# Antibody Fv replacements at the surface of KorC

The target was the KorC repressor protein of Halopseudomonas xinjiangensis, possibly a single domain of it. The binding site joined a short helical stretch and its neighbouring loops near the N-terminus to the C-terminal tail.

Target: MEIPPPYTPKQAYVPTVSLLPYDGGWQAPDREAVRAVLTKAKLDPRLASDFLGVSRKEVNRWTTGEGDVPFACWALLCWRAGVGFTEVWW

Starting Fv: VH: QVQLVQSGAEVKKPGASVKVSCKASGYTITDNPMSWVRQAPGQGLEWMGVIKKDGETKYAQKLQGRVTMTTDTSTSTAYMELRSLRSDDTAVYYCARIDKTAMDVWGQGTTVTVSS VL: DIQMTQSPSSLSASVGDRVTITCRASEDVFVYLSWYQQKPGKAPKLLIYAAEALETGVPSRFSGSGSGTDFTLTISSLQPEDFATYYCQQQGKGPTFGQGTKLEIK

Predicted structure:
């Protein structure tokens, strides 16, 4: 059985500080990382809004940089895109 | 300015216990996990354990049952107690604050010598 | 336990050289890896966290890269004060350190 790797290469423009736990120094990604993860997850803003249970207007703000994606939404998007968070011991 | 200041050097006999203190200043000690690391003479760094923000502790498997890590918020001090000391416990013992998943601030180290 | 293996165990280099130290994990640690510098008689100092992020106050000649199991620390132009031992540490499962890389400067 093939299991996809649980990580995203740095070249996918996902800053590693956006992959830290929320209480472990997490920093919200920029709009380019949001767009890249949405593309990899095969979600446009409408599909993302349905997936996350937020308004399409909020998703659009993340993709333009007018607002930061909340951690929980980002973690779900990353999970959907195959960029899995793993647990740290702290 | 964040600082961790540790207690002074200790000389112990096999079978005794040692309790090293680590006084935190410049931040609230319960806002971050605190880890302990030791280094035997001429050797590398060895992780010992962590006390998390909520007081949960996790210890290295080889030390399980011999080590206790605590914090005292009223004095802003973390403690590491190692019991049933052996000669191979001779090391410099460090406390380190965890921030951004890494050990960003370290104490100056406490030398513990265990000899007959 | 996840074992961290550093390469090389020691090296000598000249001021101005580009130096690369590698760290390999026995299991996938994602991006949860840090690099430390330790000078004789001193506590370790954090250089890099989250595999690639530079700690505040650390000179920009230091950089980190990698994810999963293979990680590197690079010093782009070696300075005399970079004489030290370097350690990687994973923070995923039972945090463990690499065995260290001693860097000697001529």
């Amino acid at each position: 059985m093939e299991i996809p790797p649980p990580y995203t290469p740095k070249q996918a423009y996902v800053p590693t500080v956006s992959l830290l736990p929320y209480d472990g120094g997490w920093q919200a990604p920029d709009r380019e990382a949001v767009r890249a993860v949405l593309t990899k997850a095969k979600l446009d803003p409408r599909l993302a809004s349905d997936f996350l249970g937020v308004s399409r207007k909020e998703v659009n703000r993340w993709t333009t940089g007018e607002g930061d994606v909340p951690f929980a939404c980002w973690a779900l998007l990353c999970w959907r895109a195959g960029v899995g968070f793993t647990e740290v011991w702290w | 300015q964040v600082q961790l200041v540790q207690s002074g050097a200790e000389v112990k006999k096999p079978g005794a216990s040692v309790k090293v203190s680590c006084k935190a200043s410049g931040y609230t000690i319960t806002d971050n996990p605190m880890s302990w690391v030791r280094q035997a003479p001429g050797q590398g760094l060895e992780w010992m354990g962590v006390i998390k923000k909520d007081g949960e502790t996790k210890y290295a498997q080889k030390l399980q049952g011999r080590v206790t890590m605590t914090t005292d918020t009223s004095t802003s001090t973390a403690y590491m107690e190692l019991r049933s000391l052996r000669s191979d416990d001779t090391a410099v013992y460090y406390c380190a604050r965890i921030d951004k998943t890494a050990m960003d601030v370290w104490g100056q180290g406490t030398t513990v010598t265990v000899s007959s | 336990d996840i074992q961290m293996t550093q390469s090389p165990s020691s090296l000598s280099a000249s001021v101005g050289d580009r130096v690369t130290i590698t760290c390999r994990a026995s299991e996938d640690v994602f991006v949860y890896l840090s690099w430390y510098q330790q000078k004789p008689g001193k506590a370790p100092k954090l250089l890099i966290y989250a595999a690639e992020a530079l700690e505040t106050g650390v000179p920009s000649r230091f950089s980190g890269s990698g994810s999963g199991t293979d990680f590197t620390l690079t010093i782009s132009s070696l300075q005399p004060e970079d004489f030290a031992t370097y350690y990687c540490q994973q923070q995923g499962k039972g945090p463990t350190f690499g065995q260290g890389t001693k860097l000697e400067i001529k």

All structures and effects described here were computed by structure prediction, and none was measured. Binder residues are labelled VH or VL and numbered sequentially along each chain; unlabelled residues belong to the target.

## The CDR3 loops and nearby VL residues

With tryptophan in place of VH Lys100 and alanine in place of VL Tyr32, predicted affinity fell sharply. The mutant could not be placed reliably on the target. VH Lys100 had only grazed Leu20, Gly24 and Gly25, whereas VL Tyr32 had hydrogen-bonded to the backbone of Leu19 and Thr86 and packed against Leu20, Thr86 and Val88. Losing that ring was a plausible cause, although the added tryptophan may also have contributed.

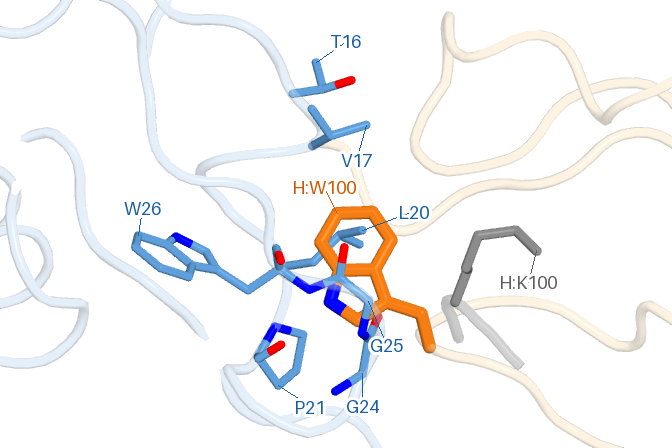
Tryptophan in place of VH Lys100, overlaid on the earlier pose near Leu20, Gly24 and Gly25, with the old side chain gray, the new one orange and the target blue. Throughout, dashed lines are the polar contacts of just the one model drawn; the text counts only contacts that most of the models share.

Valine in place of VH Thr101 and asparagine in place of VL Gly92 yielded a binder predicted to grip the target more firmly than the running best. The threonine had contacted Pro21, Val88 and Trp90; the similarly shaped but nonpolar valine lay against Leu20 and Pro21, a hydrophobic patch that probably suited it. The asparagine formed a hydrogen bond to Thr86 that glycine had lacked, and VH Lys100 gained a backbone hydrogen bond with Gly24. Both replacements were carried forward.

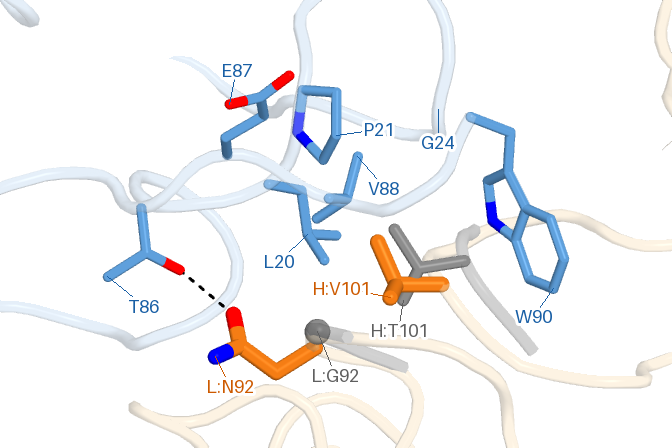
Valine in place of VH Thr101 and asparagine in place of VL Gly92, with Leu20, Pro21 and Thr86.

Following the introduction of tryptophan in place of VL Gln91 and glutamate in place of VL Asn92, modelled binding was reduced. The tryptophan packed against Trp90, as glutamine already had. The glutamate lost the Thr86 hydrogen bond and brought a negative charge near Glu87, which may have been unfavourable.

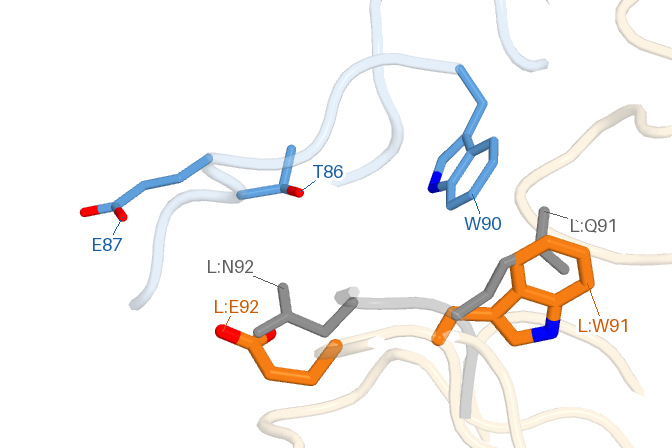
Tryptophan in place of VL Gln91 and glutamate in place of VL Asn92, with Thr86, Glu87 and Trp90.

In the mutant with phenylalanine in place of VH Asp99 and leucine in place of VL Gly94, the computed interaction was strengthened. The aspartate had hardly reached Gly24 and Gly25, but the ring packed against both. Glycines leave their backbone exposed, which can suit a flat aromatic face. The leucine, like its predecessor, only brushed Trp89. This mutant became the running best.

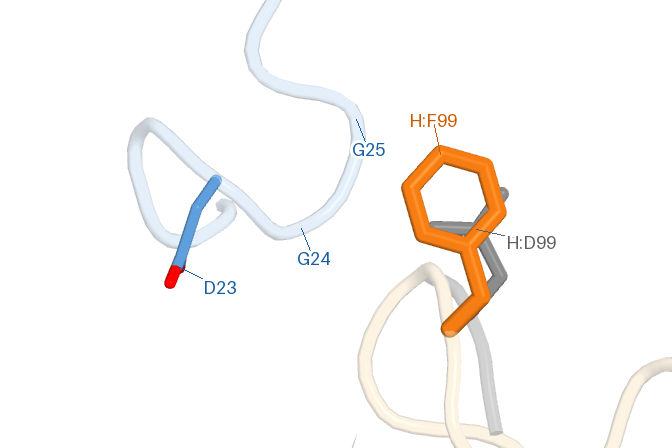
Phenylalanine in place of VH Asp99, beside Asp23, Gly24 and Gly25.

Tryptophan in place of VL Phe30, with glycine in place of VL Asn92, was predicted to give an equivalent binder and was not adopted. The larger ring kept contact with Thr86 and exchanged Leu19 for Gly84. The glycine gave up the hydrogen bond to Thr86, suggesting that this bond was dispensable or that the tryptophan compensated.

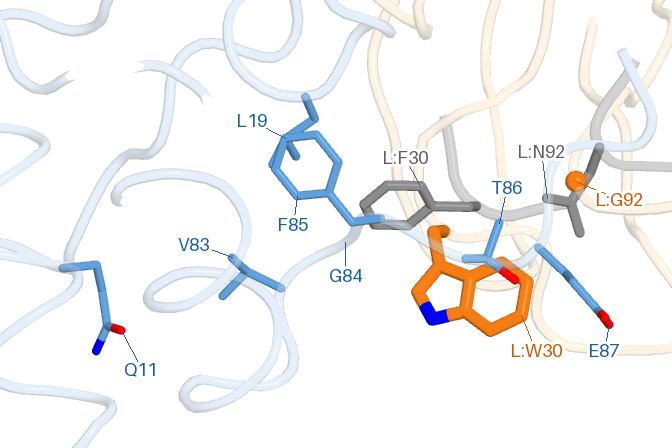
Tryptophan in place of VL Phe30 and glycine in place of VL Asn92, with Leu19, Gly84 and Thr86.

## VH residues around Trp90

Isoleucine in place of VH Val50 and methionine in place of VH Ile98 left the mutant expected to bind much like the running best, which was retained. Both original residues had packed against Trp90. The isoleucine still did, while the flexible methionine made no consistent contact, so this side of the pocket appeared to tolerate some variation.

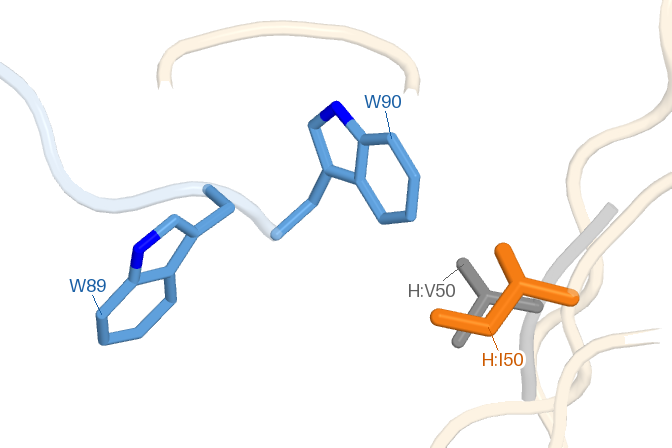
Isoleucine in place of VH Val50, beside Trp89 and Trp90.

## The VL face along the helix and tail

With histidine in place of VL Tyr32 and tryptophan in place of VL Tyr49, predicted affinity dropped steeply. No dependable pose emerged. VL Tyr32 had hydrogen-bonded to the Leu19 backbone, which the shorter histidine might not reach. Framework residue VL Tyr49 had only skimmed Val17, Leu20 and Gln27, and the effect of enlarging it could not be separated out.

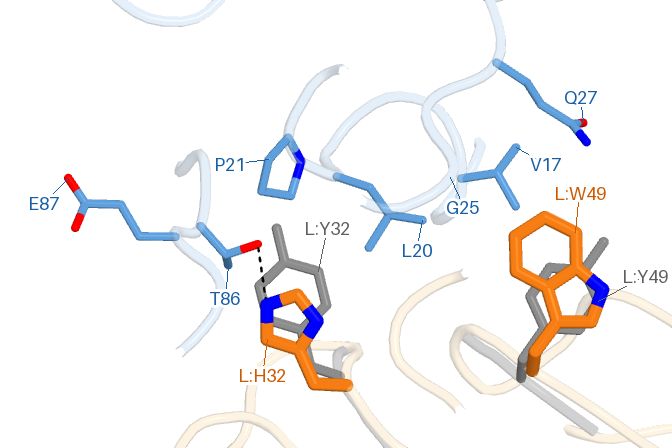
Histidine in place of VL Tyr32 and tryptophan in place of VL Tyr49, with Val17, Leu20 and Thr86.

Leucine in place of both VL Phe30 and VL Tyr49 yielded a binder predicted to hold the target about as firmly as the running best, and neither was kept. VL Leu30 packed against Gly84 and Phe85 instead of Leu19 and Thr86, and VL Leu49 stayed at the margin near Leu20. Neither position seemed to require a ring.

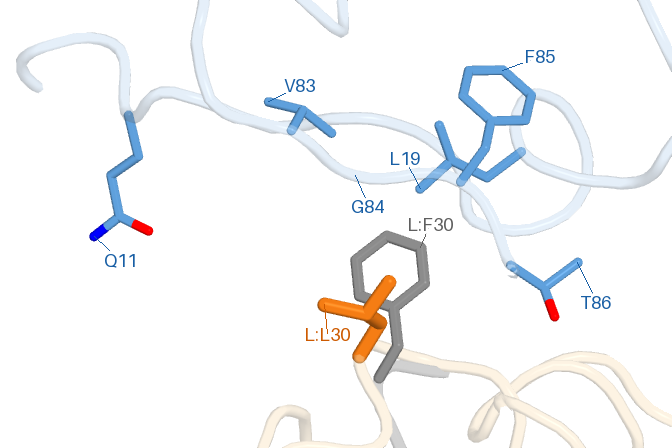
Leucine in place of VL Phe30, with Leu19, Gly84, Phe85 and Thr86.

With methionine in place of VL Ala53 and isoleucine in place of VL Gln91, modelled binding was essentially unaltered. The methionine packed against Thr16 and Val17, and the isoleucine against Trp89 and Trp90, where the previous residues now made little or no contact. However, VH Lys100 and VH Val101 lost Leu20, and VL Ala50 lost its backbone hydrogen bond to Thr16. Gains and losses may have cancelled, and the running best stood.

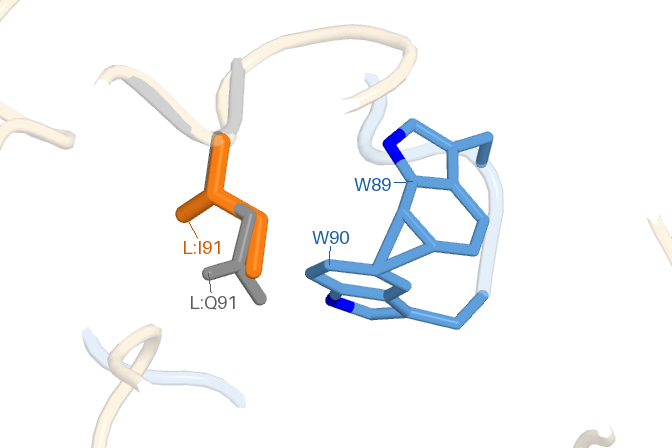
Isoleucine in place of VL Gln91 near Trp89 and Trp90, with the earlier binder overlaid on the new pose.

## The glycine loop and the Leu19 backbone

In the mutant with leucine in place of VH Phe99 and histidine in place of VL Tyr32, the computed interaction was greatly weakened. The leucine did not maintain the packing against Gly24 and Gly25. The histidine hydrogen-bonded to Thr86 and touched Val88, but lost the bond to the Leu19 backbone. Its new contacts evidently did not offset the combined losses.

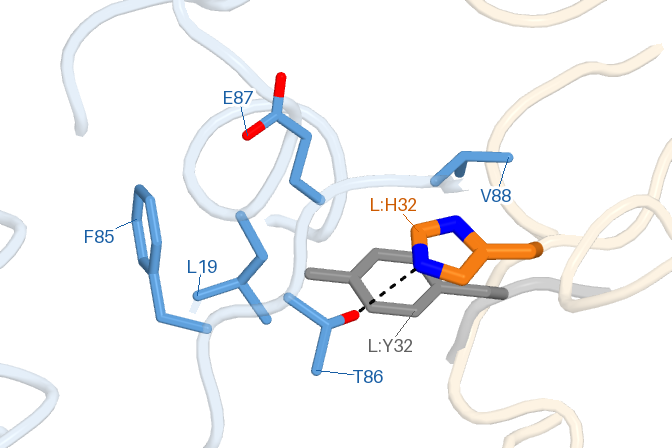
Histidine in place of VL Tyr32, with Leu19, Thr86 and Val88.

## The C-terminal tail and its surroundings

Valine in place of VH Lys58, with phenylalanine in place of VL Pro95, was predicted to give an improved binder. Neither residue at VH position 58 contacted the target consistently at this stage. The phenylalanine packed against Trp90, as proline had, perhaps offering the indole a broader surface. Elsewhere, VL Phe30 gained Gly82 and Val83 and VL Tyr32 packed against Leu19, while VH Ile98 lost Trp90. Both replacements entered the running best.

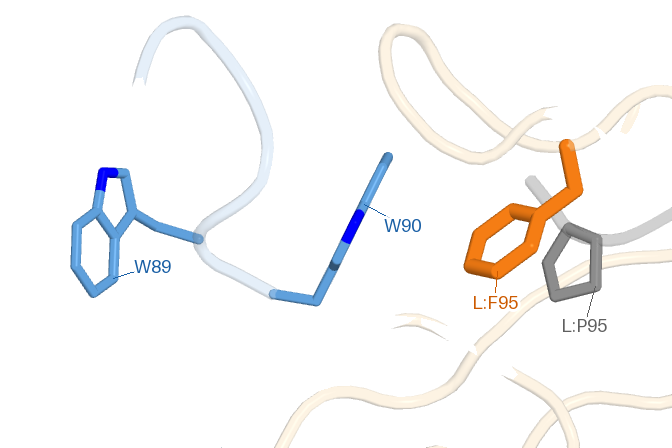
Phenylalanine in place of VL Pro95, beside Trp89 and Trp90.

Threonine in place of VL Tyr32 and aspartate in place of VL Lys93 left the mutant a much weaker binder in the prediction. The tyrosine had hydrogen-bonded to the backbone of Leu19 and Phe85 and packed against Leu19, Gly84 and Val88; the small threonine merely grazed Thr86. The aspartate lost the lysine's contact with Glu87 and reversed the charge near that acidic residue. Both changes plausibly contributed.

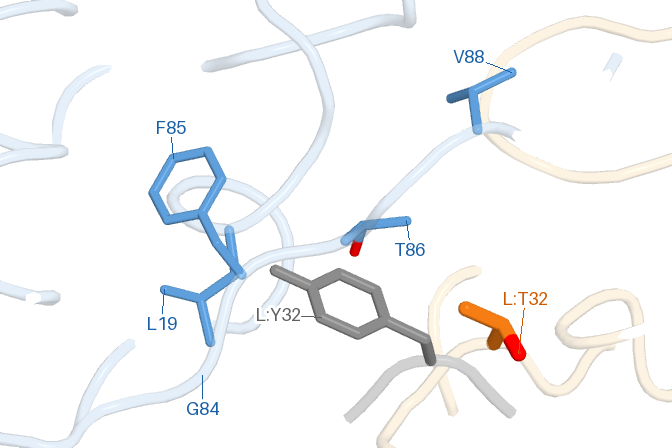
Threonine in place of VL Tyr32, with Leu19, Gly84, Phe85, Thr86 and Val88.

With isoleucine in place of VL Phe30 and serine in place of VL Lys93, predicted affinity declined. The isoleucine retained Gly84 and Thr86 but not Gly82 or Val83, and the short serine no longer reached Glu87. Since leucine at VL position 30 had been tolerated earlier, the cause may have been isoleucine's branching, the missing lysine or the changed surroundings.

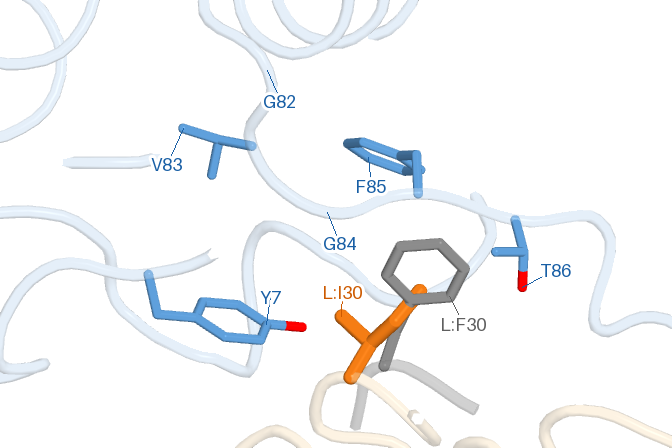
Isoleucine in place of VL Phe30, with Gly82, Val83, Gly84 and Thr86.

Arginine in place of VL Tyr49 and phenylalanine in place of VL Leu94 yielded a binder predicted to grip far less firmly than the running best. The arginine, charged and near a nonpolar patch, made no lasting contact. VL Leu94 had by then come to pack against Trp90, whereas the phenylalanine met Trp89. The pose shifted, removing the packing of VH Phe99 on Gly24 and Gly25 and the backbone bond between VH Lys100 and Gly24. Either replacement could have caused the shift.

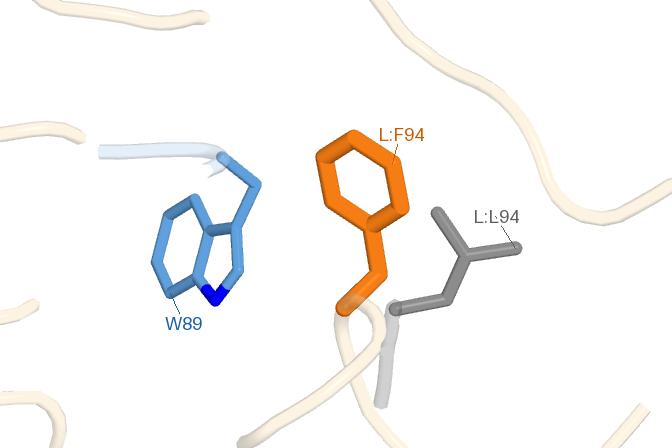
Phenylalanine in place of VL Leu94 near Trp89, with the earlier binder overlaid on the new pose.

## Aromatic contacts at the glycine loop and Trp90

Following the introduction of tryptophan in place of VH Phe99 and tyrosine in place of VL Phe95, modelled binding was greatly reduced. The tryptophan still packed against Gly24 and Gly25, and the tyrosine against Trp90, so the contacts did not explain the loss.

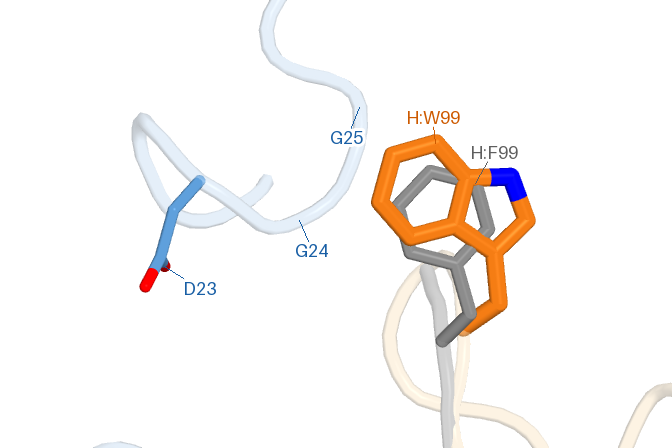
Tryptophan in place of VH Phe99, beside Asp23, Gly24 and Gly25.

## The resulting interface

The best design overall carried VH Val58, Phe99 and Val101 with VL Asn92, Leu94 and Phe95. It had a confidently modelled interface and was predicted to bind far better than the starting Fv. These replacements arrived in pairs, so their individual contributions remained unresolved.

Final Fv: VH: QVQLVQSGAEVKKPGASVKVSCKASGYTITDNPMSWVRQAPGQGLEWMGVIKKDGETVYAQKLQGRVTMTTDTSTSTAYMELRSLRSDDTAVYYCARIFKVAMDVWGQGTTVTVSS VL: DIQMTQSPSSLSASVGDRVTITCRASEDVFVYLSWYQQKPGKAPKLLIYAAEALETGVPSRFSGSGSGTDFTLTISSLQPEDFATYYCQQQNKLFTFGQGTKLEIK

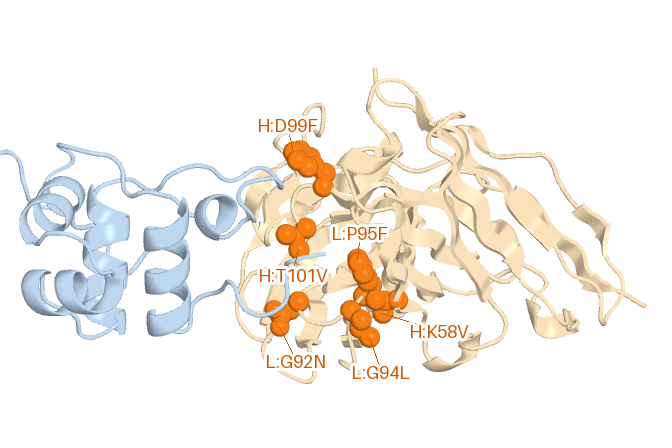
The final complex, with the target pale blue, the binder pale orange and side chains differing from the start as orange spheres.

The predictions favoured tyrosine at VL position 32, bridging the Leu19 backbone and the tail. Every mutant with a smaller residue there fared far worse, although each carried a second replacement. They also favoured phenylalanine at VH position 99 over Gly24 and Gly25, a small nonpolar residue at VH position 101 against Leu20 and Pro21, and VL Leu94 and VL Phe95 around Trp90. Polar contacts completed the interface: VH Lys53 with Asp23, the VH Lys100 backbone with Gly24, VL Glu52 with Tyr13 and Thr16, and the possibly dispensable VL Asn92 with Thr86.

VL position 30 accepted several large hydrophobic residues, and lysine appeared preferable at VL position 93, beside Glu87. With the same caveat about pairing, the predictions argued against acidic residues at VL positions 92 and 93, tryptophan or arginine at VL position 49, and further enlargement of VH Phe99, VL Leu94 or VL Phe95.